The target was a BON domain-containing protein from Chitinophagaceae.

Target sequence: MAKLDEKDAARLRAHEDQKIEQEINRKLSAVMAWDTSDIQITIHDGTVLLEGTVADTKAAEQTVLVVFTVRGVRKIENKIRIRRERMASTVSRSDSDFTSMSDEDQEKDKDE

Starting minibinder: QSYIDFLQEAFKELNEAADDPERRRRLYEKYEEKMKDDPRFSPDKYELAVKAMKEFIAELDAD

Computed backbone of the complex, before any changes:
């Protein structure tokens, strides 16, 4: 008796996770502003693990936010890397110290 | 990190209040107010987070 209940509960959780995954994929595939093609999604019991790479920190933040908008997502573990720093040896750096090409773009018209 | 942790807590509470519109409204206002003056939220991050919360709530209200 307990074996059937446990198997049924596991199937329901897997079915719900599959729905969440389909919705995440649908929303990410509709994204046109940044490249989501190297994002890997693993879902278990409402916990979403995001891995892979994106071009910049804004794309990573937007990807996380898109996943948050999917009903049923209970937790997100963000392991997305910025493509230029995938193999960085200085992992103790703070994310606020990330220097990107966007800083140069922001300063092209800056009055110094 | 603390930006993501902040959002994690906000969306966790919003999901728990999925059947309680009054709670959702108070949660949205609470988190929007906290983000508004938080130095960890640049204007761009603030706008993106608010938009995501509004979108989530709007989908719940449509049900």
């Amino acid at each position: 008796m307990a074996k059937l209940d446990e198997k049924d509960a596991a199937r329901l959780r897997a079915h719900e996770d599959q729905k969440i995954e389909q919705e995440i994929n649908r929303k990410l595939s509709a994204v046109m502003a940044w490249d989501t093609s190297d994002i890997q999604i693993t879902i278990h019991d409402g916990t979403v693990l995001l891995e892979g790479t994106v071009a910049d920190t804004k794309a990573a933040e937007q990807t996380v936010l898109v996943v948050f908008t999917v009903r049923g997502v209970r937790k997100i573990e963000n392991k997305i890397r910025i493509r230029r720093e995938r193999m960085a040896s200085t992992v103790s750096r703070s994310d606020s110290d990330f220097t990107s090409m966007s800083d140069e773009d922001q300063e092209k018209d800056k009055d110094e | 990190q603390s930006y993501i942790d902040f959002l994690q807590e906000a969306f966790k509470e919003l999901n728990e209040a999925a059947d309680d519109p009054e709670r959702r409204r108070r949660l949205y206002e609470k988190y929007e107010e906290k983000m508004k003056d938080d130095p960890r939220f640049s204007p761009d991050k603030y706008e993106l987070a608010v938009k995501a919360m509004k979108e989530f709530i709007a989908e719940l209200d449509a049900d």

All structures and binding outcomes here were predicted by computer, and none was measured.

## Mutant 1: Q8F and A49V

In the binder's first helix, Gln8 lay against target Phe68 and Lys75 and hydrogen-bonded to the backbone of Ile76. In its third helix, Ala49 grazed target Leu65. With both substitutions, predicted binding moved downward, and the starting design was retained.

Phe8 packed against Phe68, Arg74 and Lys75, and Val49 reached Leu65. However, the Ile76 bond disappeared, as did one from binder Asn15 to the backbone of target Gly72. The added packing apparently could not replace them.

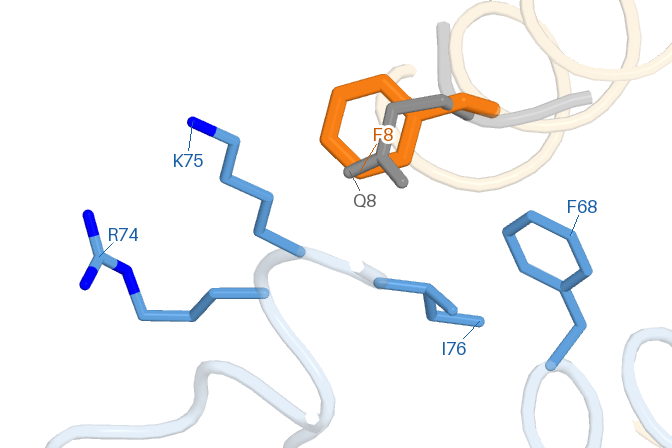
Q8F beside target Phe68, Arg74, Lys75 and Ile76, with the old side chain gray, the new one orange and target residues blue. The close-ups each come from a single predicted structure, whose polar contacts are dashed; the text follows the consensus of the predictions, so the two can differ.

## Mutant 2: I4M

Binder Ile4, early in the first helix, rested on target Val64. The computed change in binding was essentially none, so Ile4 stayed.

Methionine kept the Val64 contact, suggesting that either hydrophobic side chain could serve. A new hydrogen bond from binder Tyr3 to target Glu61 brought no evident benefit.

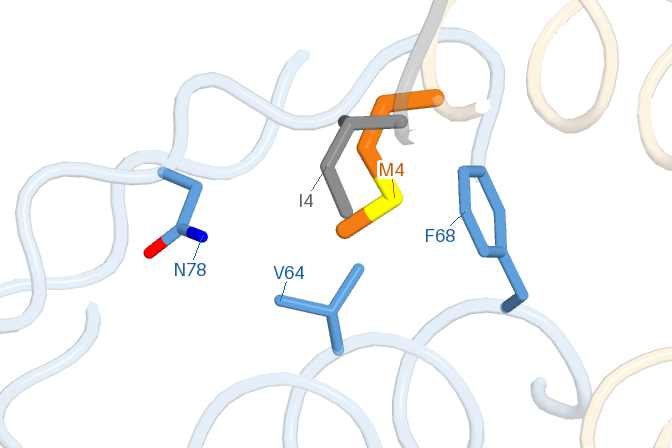
I4M with target Val64, Phe68 and Asn78.

## Mutant 3: A52I and E59Y

In the binder's third helix, Ala52 brushed target Leu65 and Thr69, while Glu59 formed a salt bridge with target Lys27. What these substitutions did to predicted binding was weaken it greatly, and both were dropped.

The mutant could not be placed reliably on the target. Branched isoleucine may have crowded the target helix, and tyrosine gave up the charge that paired with Lys27, but neither effect was isolated.

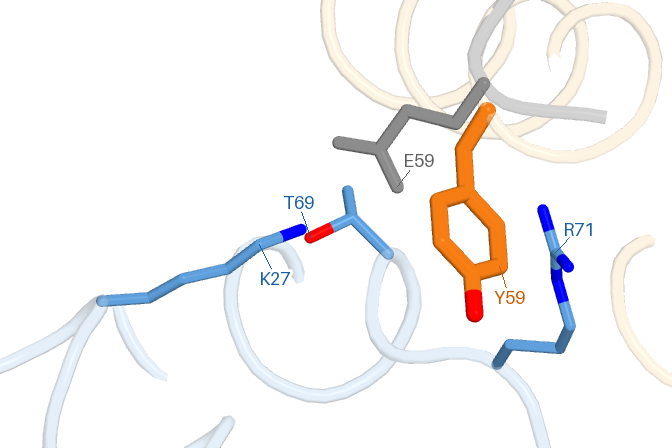
E59Y, overlaid on the earlier pose, with target Lys27, Thr69 and Arg71.

## Mutant 4: L48F and A52F

Binder Leu48 packed against target Leu65, a helical turn from the light contact made by Ala52. The modelled effect of two phenylalanines was unfavorable for binding, and the starting design stood.

Again the docking was uncertain. Two rigid rings may have been too bulky for the space along Leu65.

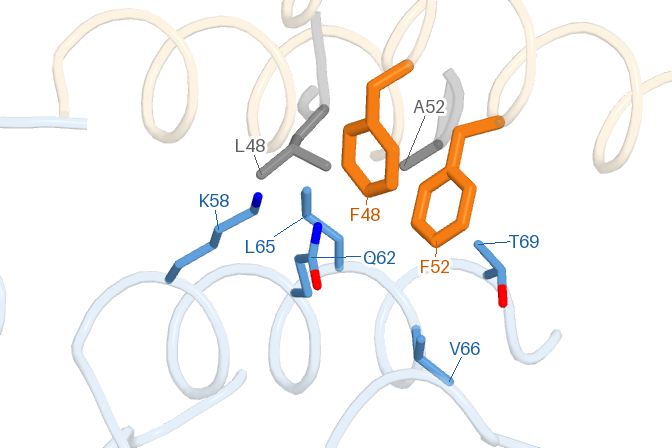
A52F and L48F with target Lys58, Gln62, Leu65, Val66 and Thr69.

## Mutant 5: Q8M and D63E

Binder Gln8 bonded to the target's Ile76 backbone, and the terminal Asp63 paired with target Arg71. When introduced together, the substitutions impaired predicted binding and were not kept.

Glu63 preserved the salt bridge, whereas Met8 retained only the Phe68 contact. The likelier cost was at position 8, since methionine had no amide to offer the backbone.

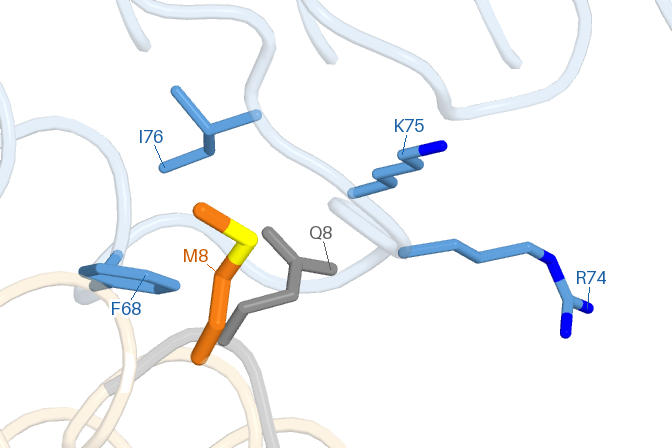
Q8M with target Phe68, Arg74, Lys75 and Ile76.

## Mutant 6: F11Y and L60Q

Phe11, in the binder's first helix, lay on target Phe68, and Leu60, in its third, lay on target Arg71. The bottom line was poorer predicted binding, and the mutant was set aside.

Tyr11 still met Phe68, but Gln60 made no lasting contact, and binder Asn15 lost its bond to target Gly72. A polar amide was probably a poor replacement for leucine against arginine's carbon chain, although the tyrosine may also have contributed.

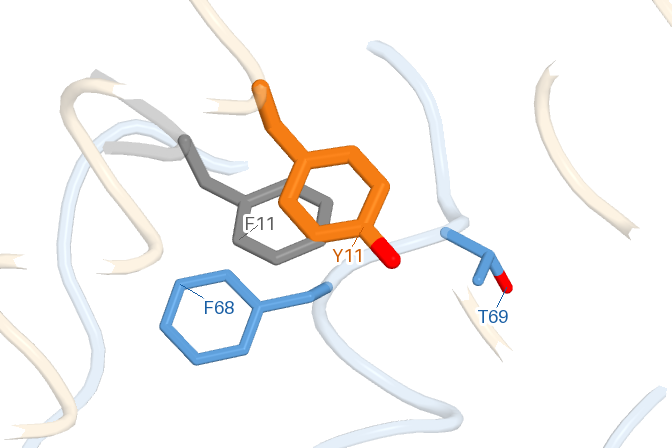
F11Y with target Phe68 and Thr69.

## Mutant 7: A52E and L60I

Binder Ala52 sat near target Leu65 and Thr69, and Leu60 supported target Arg71. Predicted binding went sharply downward, leaving the starting design in place.

No dependable pose emerged. Glutamate may have put a charge beside a largely nonpolar surface. Isoleucine, phenylalanine and glutamate at 52 had each accompanied uncertain docking, which suggested limited room, though none was tried alone.

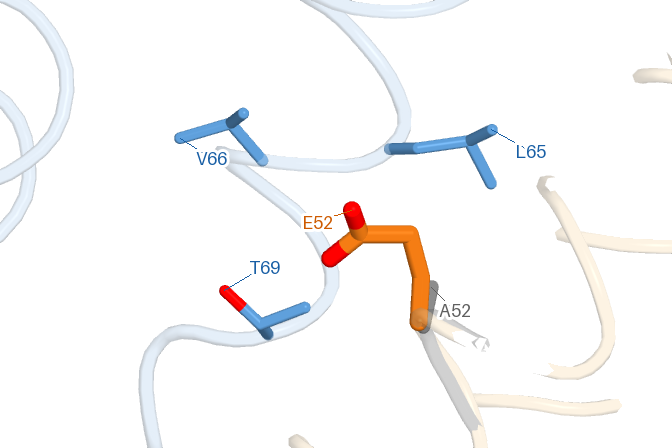
A52E, overlaid on the earlier pose, with target Leu65, Val66 and Thr69.

## Mutant 8: Q1S and F56L

The binder's N-terminal Gln1 had no stable target contact, while third-helix Phe56 packed against target Thr69 and Arg71. The computed change in binding was an increase, and this became the best design so far.

Ser1 grazed target Glu61, and Leu56 kept only Thr69. Elsewhere, binder Tyr3 hydrogen-bonded to Glu61, Ile4 reached target Leu65, and Glu55 paired with target Lys27. Binder Gln8 lost target Lys75, and Lys45 lost its salt bridge to Glu61. The smaller leucine may have let the helices settle differently, but credit belonged to the pair.

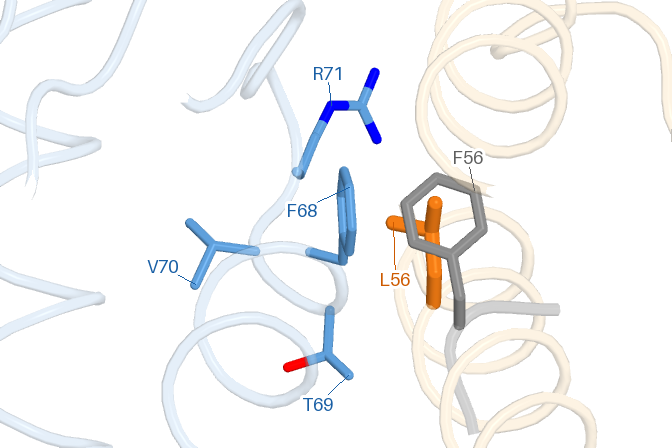
F56L with target Phe68, Thr69, Val70 and Arg71.

## Mutant 9: I4M and N15Q

Binder Ile4 now touched target Val64 and Leu65. Further along the first helix, Asn15 bonded to the backbone of target loop residues Gly72 and Val73. What the substitutions did to modelled binding was strengthen it, and both were carried forward.

Met4 lay against target Glu61 and Val64, and the salt bridge from binder Lys45 to Glu61 returned. Gln15 bonded to the backbone of target Val70 and Gly72 and packed against Arg71 and Gly72. Its extra reach plausibly suited the loop. I4M had been neutral alone, pointing toward Gln15, although that was in a different background.

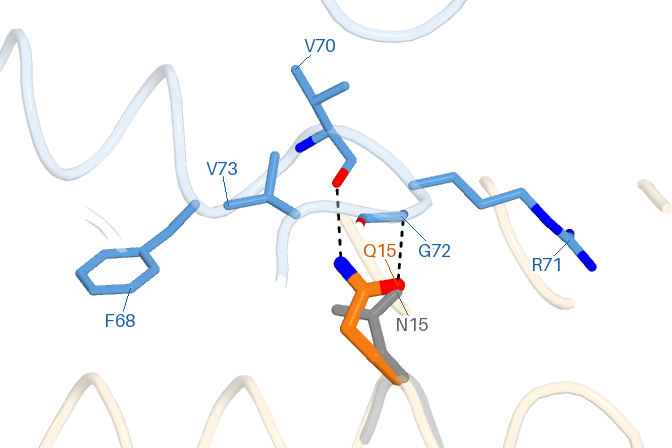
N15Q with target Phe68, Val70, Arg71, Gly72 and Val73, the previous binder overlaid on the mutant's pose.

## Mutant 10: L7V and A18L

First-helix Leu7 packed against target Phe68, and Ala18, in a binder loop, skimmed target Arg71. The predicted effect was strongly unfavorable for binding, and mutant 9 remained the best design so far.

Val7 only grazed target Leu65 and Phe68, while Leu18 gained no real hold on Arg71. Valine was probably too short to cover the ring, and it is also a weaker helix former.

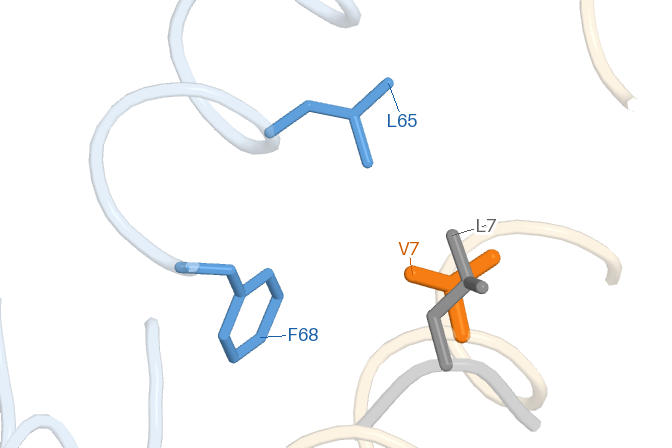
L7V with target Leu65 and Phe68.

## Mutant 11: L60N

Binder Leu60 rested against target Arg71. When introduced alone, L60N severely impaired predicted binding and was discarded.

Asn60 scarcely reached the arginine. This tied the loss to position 60 and, like the earlier glutamine, suggested that Arg71 needed nonpolar support there.

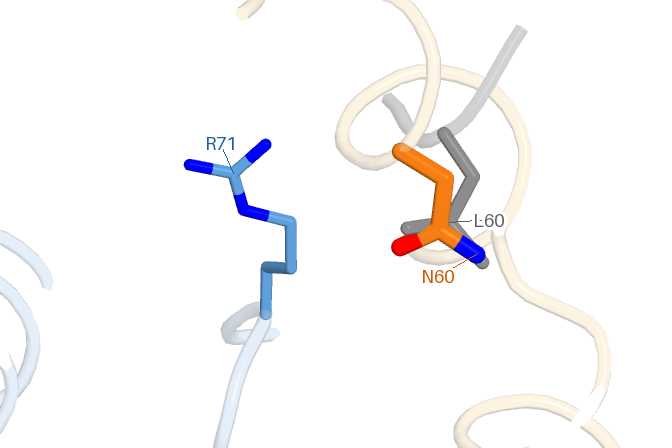
L60N with target Arg71.

## Mutant 12: S2A and E59H

Binder Ser2 made no persistent target contact. Glu59 paired with target Lys27 but also lay near the like-charged target Glu23. The bottom line was much poorer computed binding, and neither substitution was retained.

Ala2 likewise made no lasting contact, and His59 hydrogen-bonded through the backbone to target Arg71. Losing the salt bridge may have outweighed any relief from repulsion, though serine could also have stabilized the start of the binder's helix.

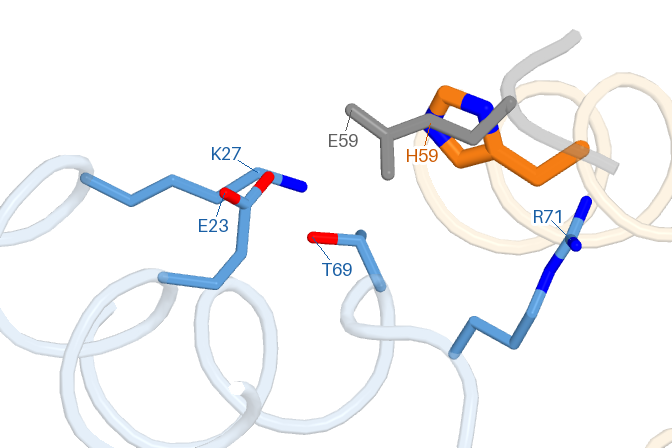
E59H with target Glu23, Lys27, Thr69 and Arg71.

## Mutant 13: Q8Y and K45S

Binder Gln8 touched target Phe68 and bonded to the Ile76 backbone, while third-helix Lys45 paired with target Glu61. The direction of predicted binding was downward, and mutant 9 stood.

Tyr8 packed against Phe68 and Ile76 without the hydrogen bond, and Ser45 lost hold of the target. Binder Asp44 also lost a salt bridge to target Lys58, and Asp63 its packing against target Arg71. As with Phe8, a ring seemed unable to compensate for lost polar contacts.

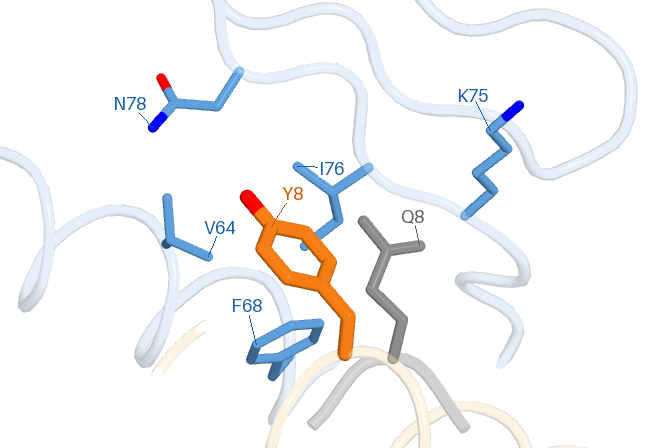
Q8Y with target Val64, Phe68, Lys75, Ile76 and Asn78.

## Mutant 14: F11L and K45A

Binder Phe11 lay on target Phe68, and Lys45 supplied the salt bridge to target Glu61. The modelled change in binding was a large decrease, so both were left as they had been.

Leu11 still met Phe68, but Ala45 had no steady partner. Binder Leu7 slipped off Phe68, and Gln8 lost its bond to target Ile76. New contacts from binder Met4 to target Leu65 and from Gln15 to the Phe68 backbone suggested that the first helix had shifted. Either the missing ring or the missing charge could have been responsible.

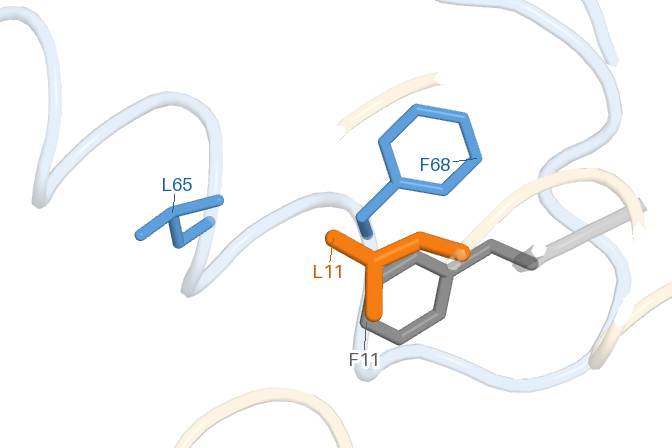
F11L with target Leu65 and Phe68.

## Mutant 15: M4N and L7Y

Binder Met4 packed against target Glu61 and Val64, and Leu7 against target Phe68. These substitutions were predicted to weaken binding greatly and were dropped.

Tyr7 bonded to Glu61 and packed against target Leu65 and Phe68, but Asn4 only brushed Phe68 and Ile76. Packing was also lost between binder Tyr3 and Glu61, and between Asp63 and target Arg71. Uncovering hydrophobic Val64 was a plausible cost, though the tyrosine's bulk may also have mattered.

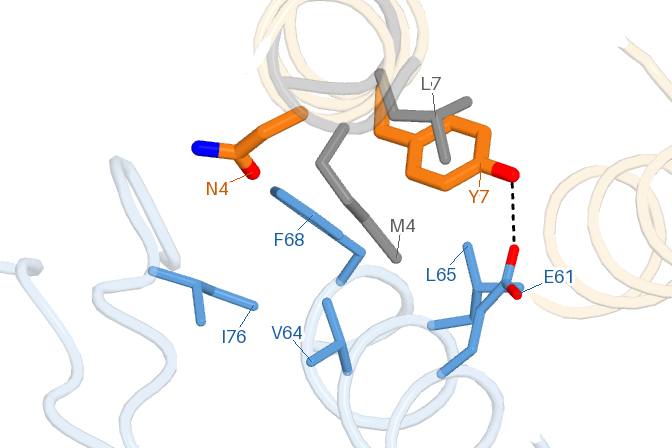
L7Y and M4N with target Glu61, Val64, Leu65, Phe68 and Ile76.

## Mutant 16: A18L and L60I

Binder Ala18 lightly touched target Arg71, and Leu60 packed against it. The computed effect was unfavorable for binding, and mutant 9 was retained.

Both new side chains merely skimmed Arg71. Binder Asp63 stopped packing there too, and Asp44 lost its salt bridge to target Lys58. Since isoleucine is as nonpolar as leucine, shape probably mattered at 60 as well.

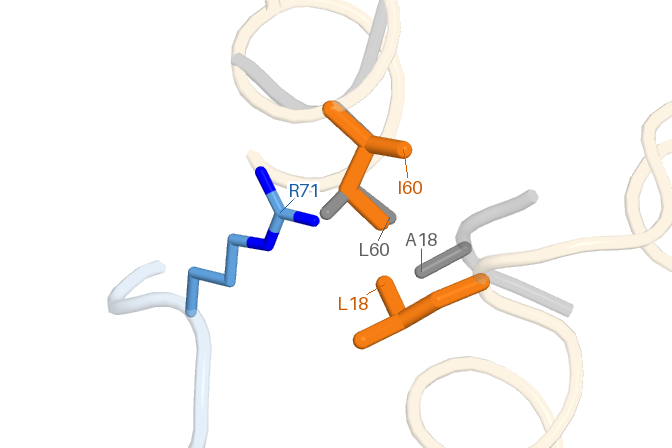
L60I and A18L with target Arg71.

## Mutant 17: L7K and F11H

Binder Leu7 and Phe11, a helical turn apart, both covered target Phe68. When introduced together, lysine and histidine badly impaired predicted binding and were not kept.

The binder had no trustworthy placement. Charged and polar side chains probably dismantled the hydrophobic patch around Phe68.

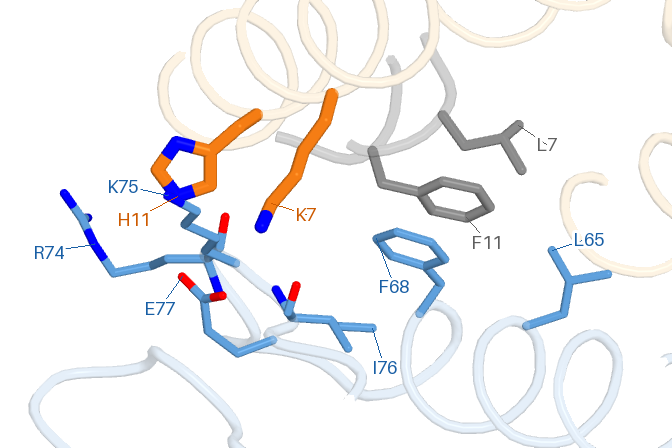
F11H and L7K, overlaid on the earlier pose, with target Leu65, Phe68, Arg74, Lys75, Ile76 and Glu77.

## Mutant 18: Q8N

Binder Gln8 lay on target Phe68 and hydrogen-bonded to the Ile76 backbone. The bottom line on Q8N was improved predicted binding, and it was carried forward.

Asn8 preserved those contacts and added packing against target Lys75. Binder Met4 reached Phe68 and Ile76, and Lys45 packed against target Glu61, although Tyr3 lost its packing on Glu61 and Asp44 its salt bridge to target Lys58. Unlike phenylalanine, methionine or tyrosine, asparagine kept the amide, and its shorter reach may have drawn the helix closer.

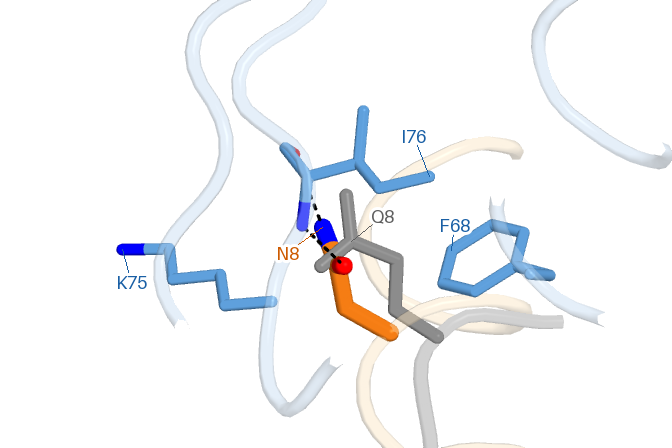
Q8N with target Phe68, Lys75 and Ile76.

## What the predictions favored

Mutant 18 was the best overall, carrying Q1S, I4M, Q8N, N15Q and F56L. Its interface was modelled confidently, and its predicted binding was far better than the starting design's.

Final sequence: SSYMDFLNEAFKELQEAADDPERRRRLYEKYEEKMKDDPRFSPDKYELAVKAMKELIAELDAD

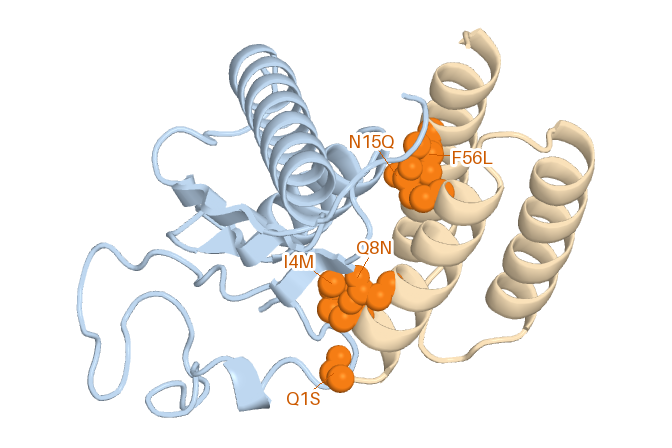
The final complex, with the target pale blue, the binder pale orange and side chains differing from the start as orange spheres.

The predictions favored hydrophobic cover for target Val64, Leu65 and Phe68, supplied by binder Met4, Leu7 and Phe11. They also favored amides that reached exposed target backbone: Asn8 for the strand at Ile76, and Gln15 for the loop at Val70, Gly72 and Val73.

In the binder's third helix, the favored arrangement put small Ala52 against target Leu65, Leu48 against Gln62, Leu56 against Thr69 and Leu60 against Arg71. Salt bridges joined binder Lys45 to target Glu61 and Asp63 to Arg71. Replacing binder Glu59 accompanied large predicted losses, although the final pose no longer showed its Lys27 bridge.

The clearest thing to avoid was a short polar residue at binder position 60. On the weaker evidence of paired substitutions, the predictions also disfavored isoleucine at 60, larger residues at 52, loss of the amide at 8 or the charge at 45, and smaller or more polar residues at 4, 7 and 11.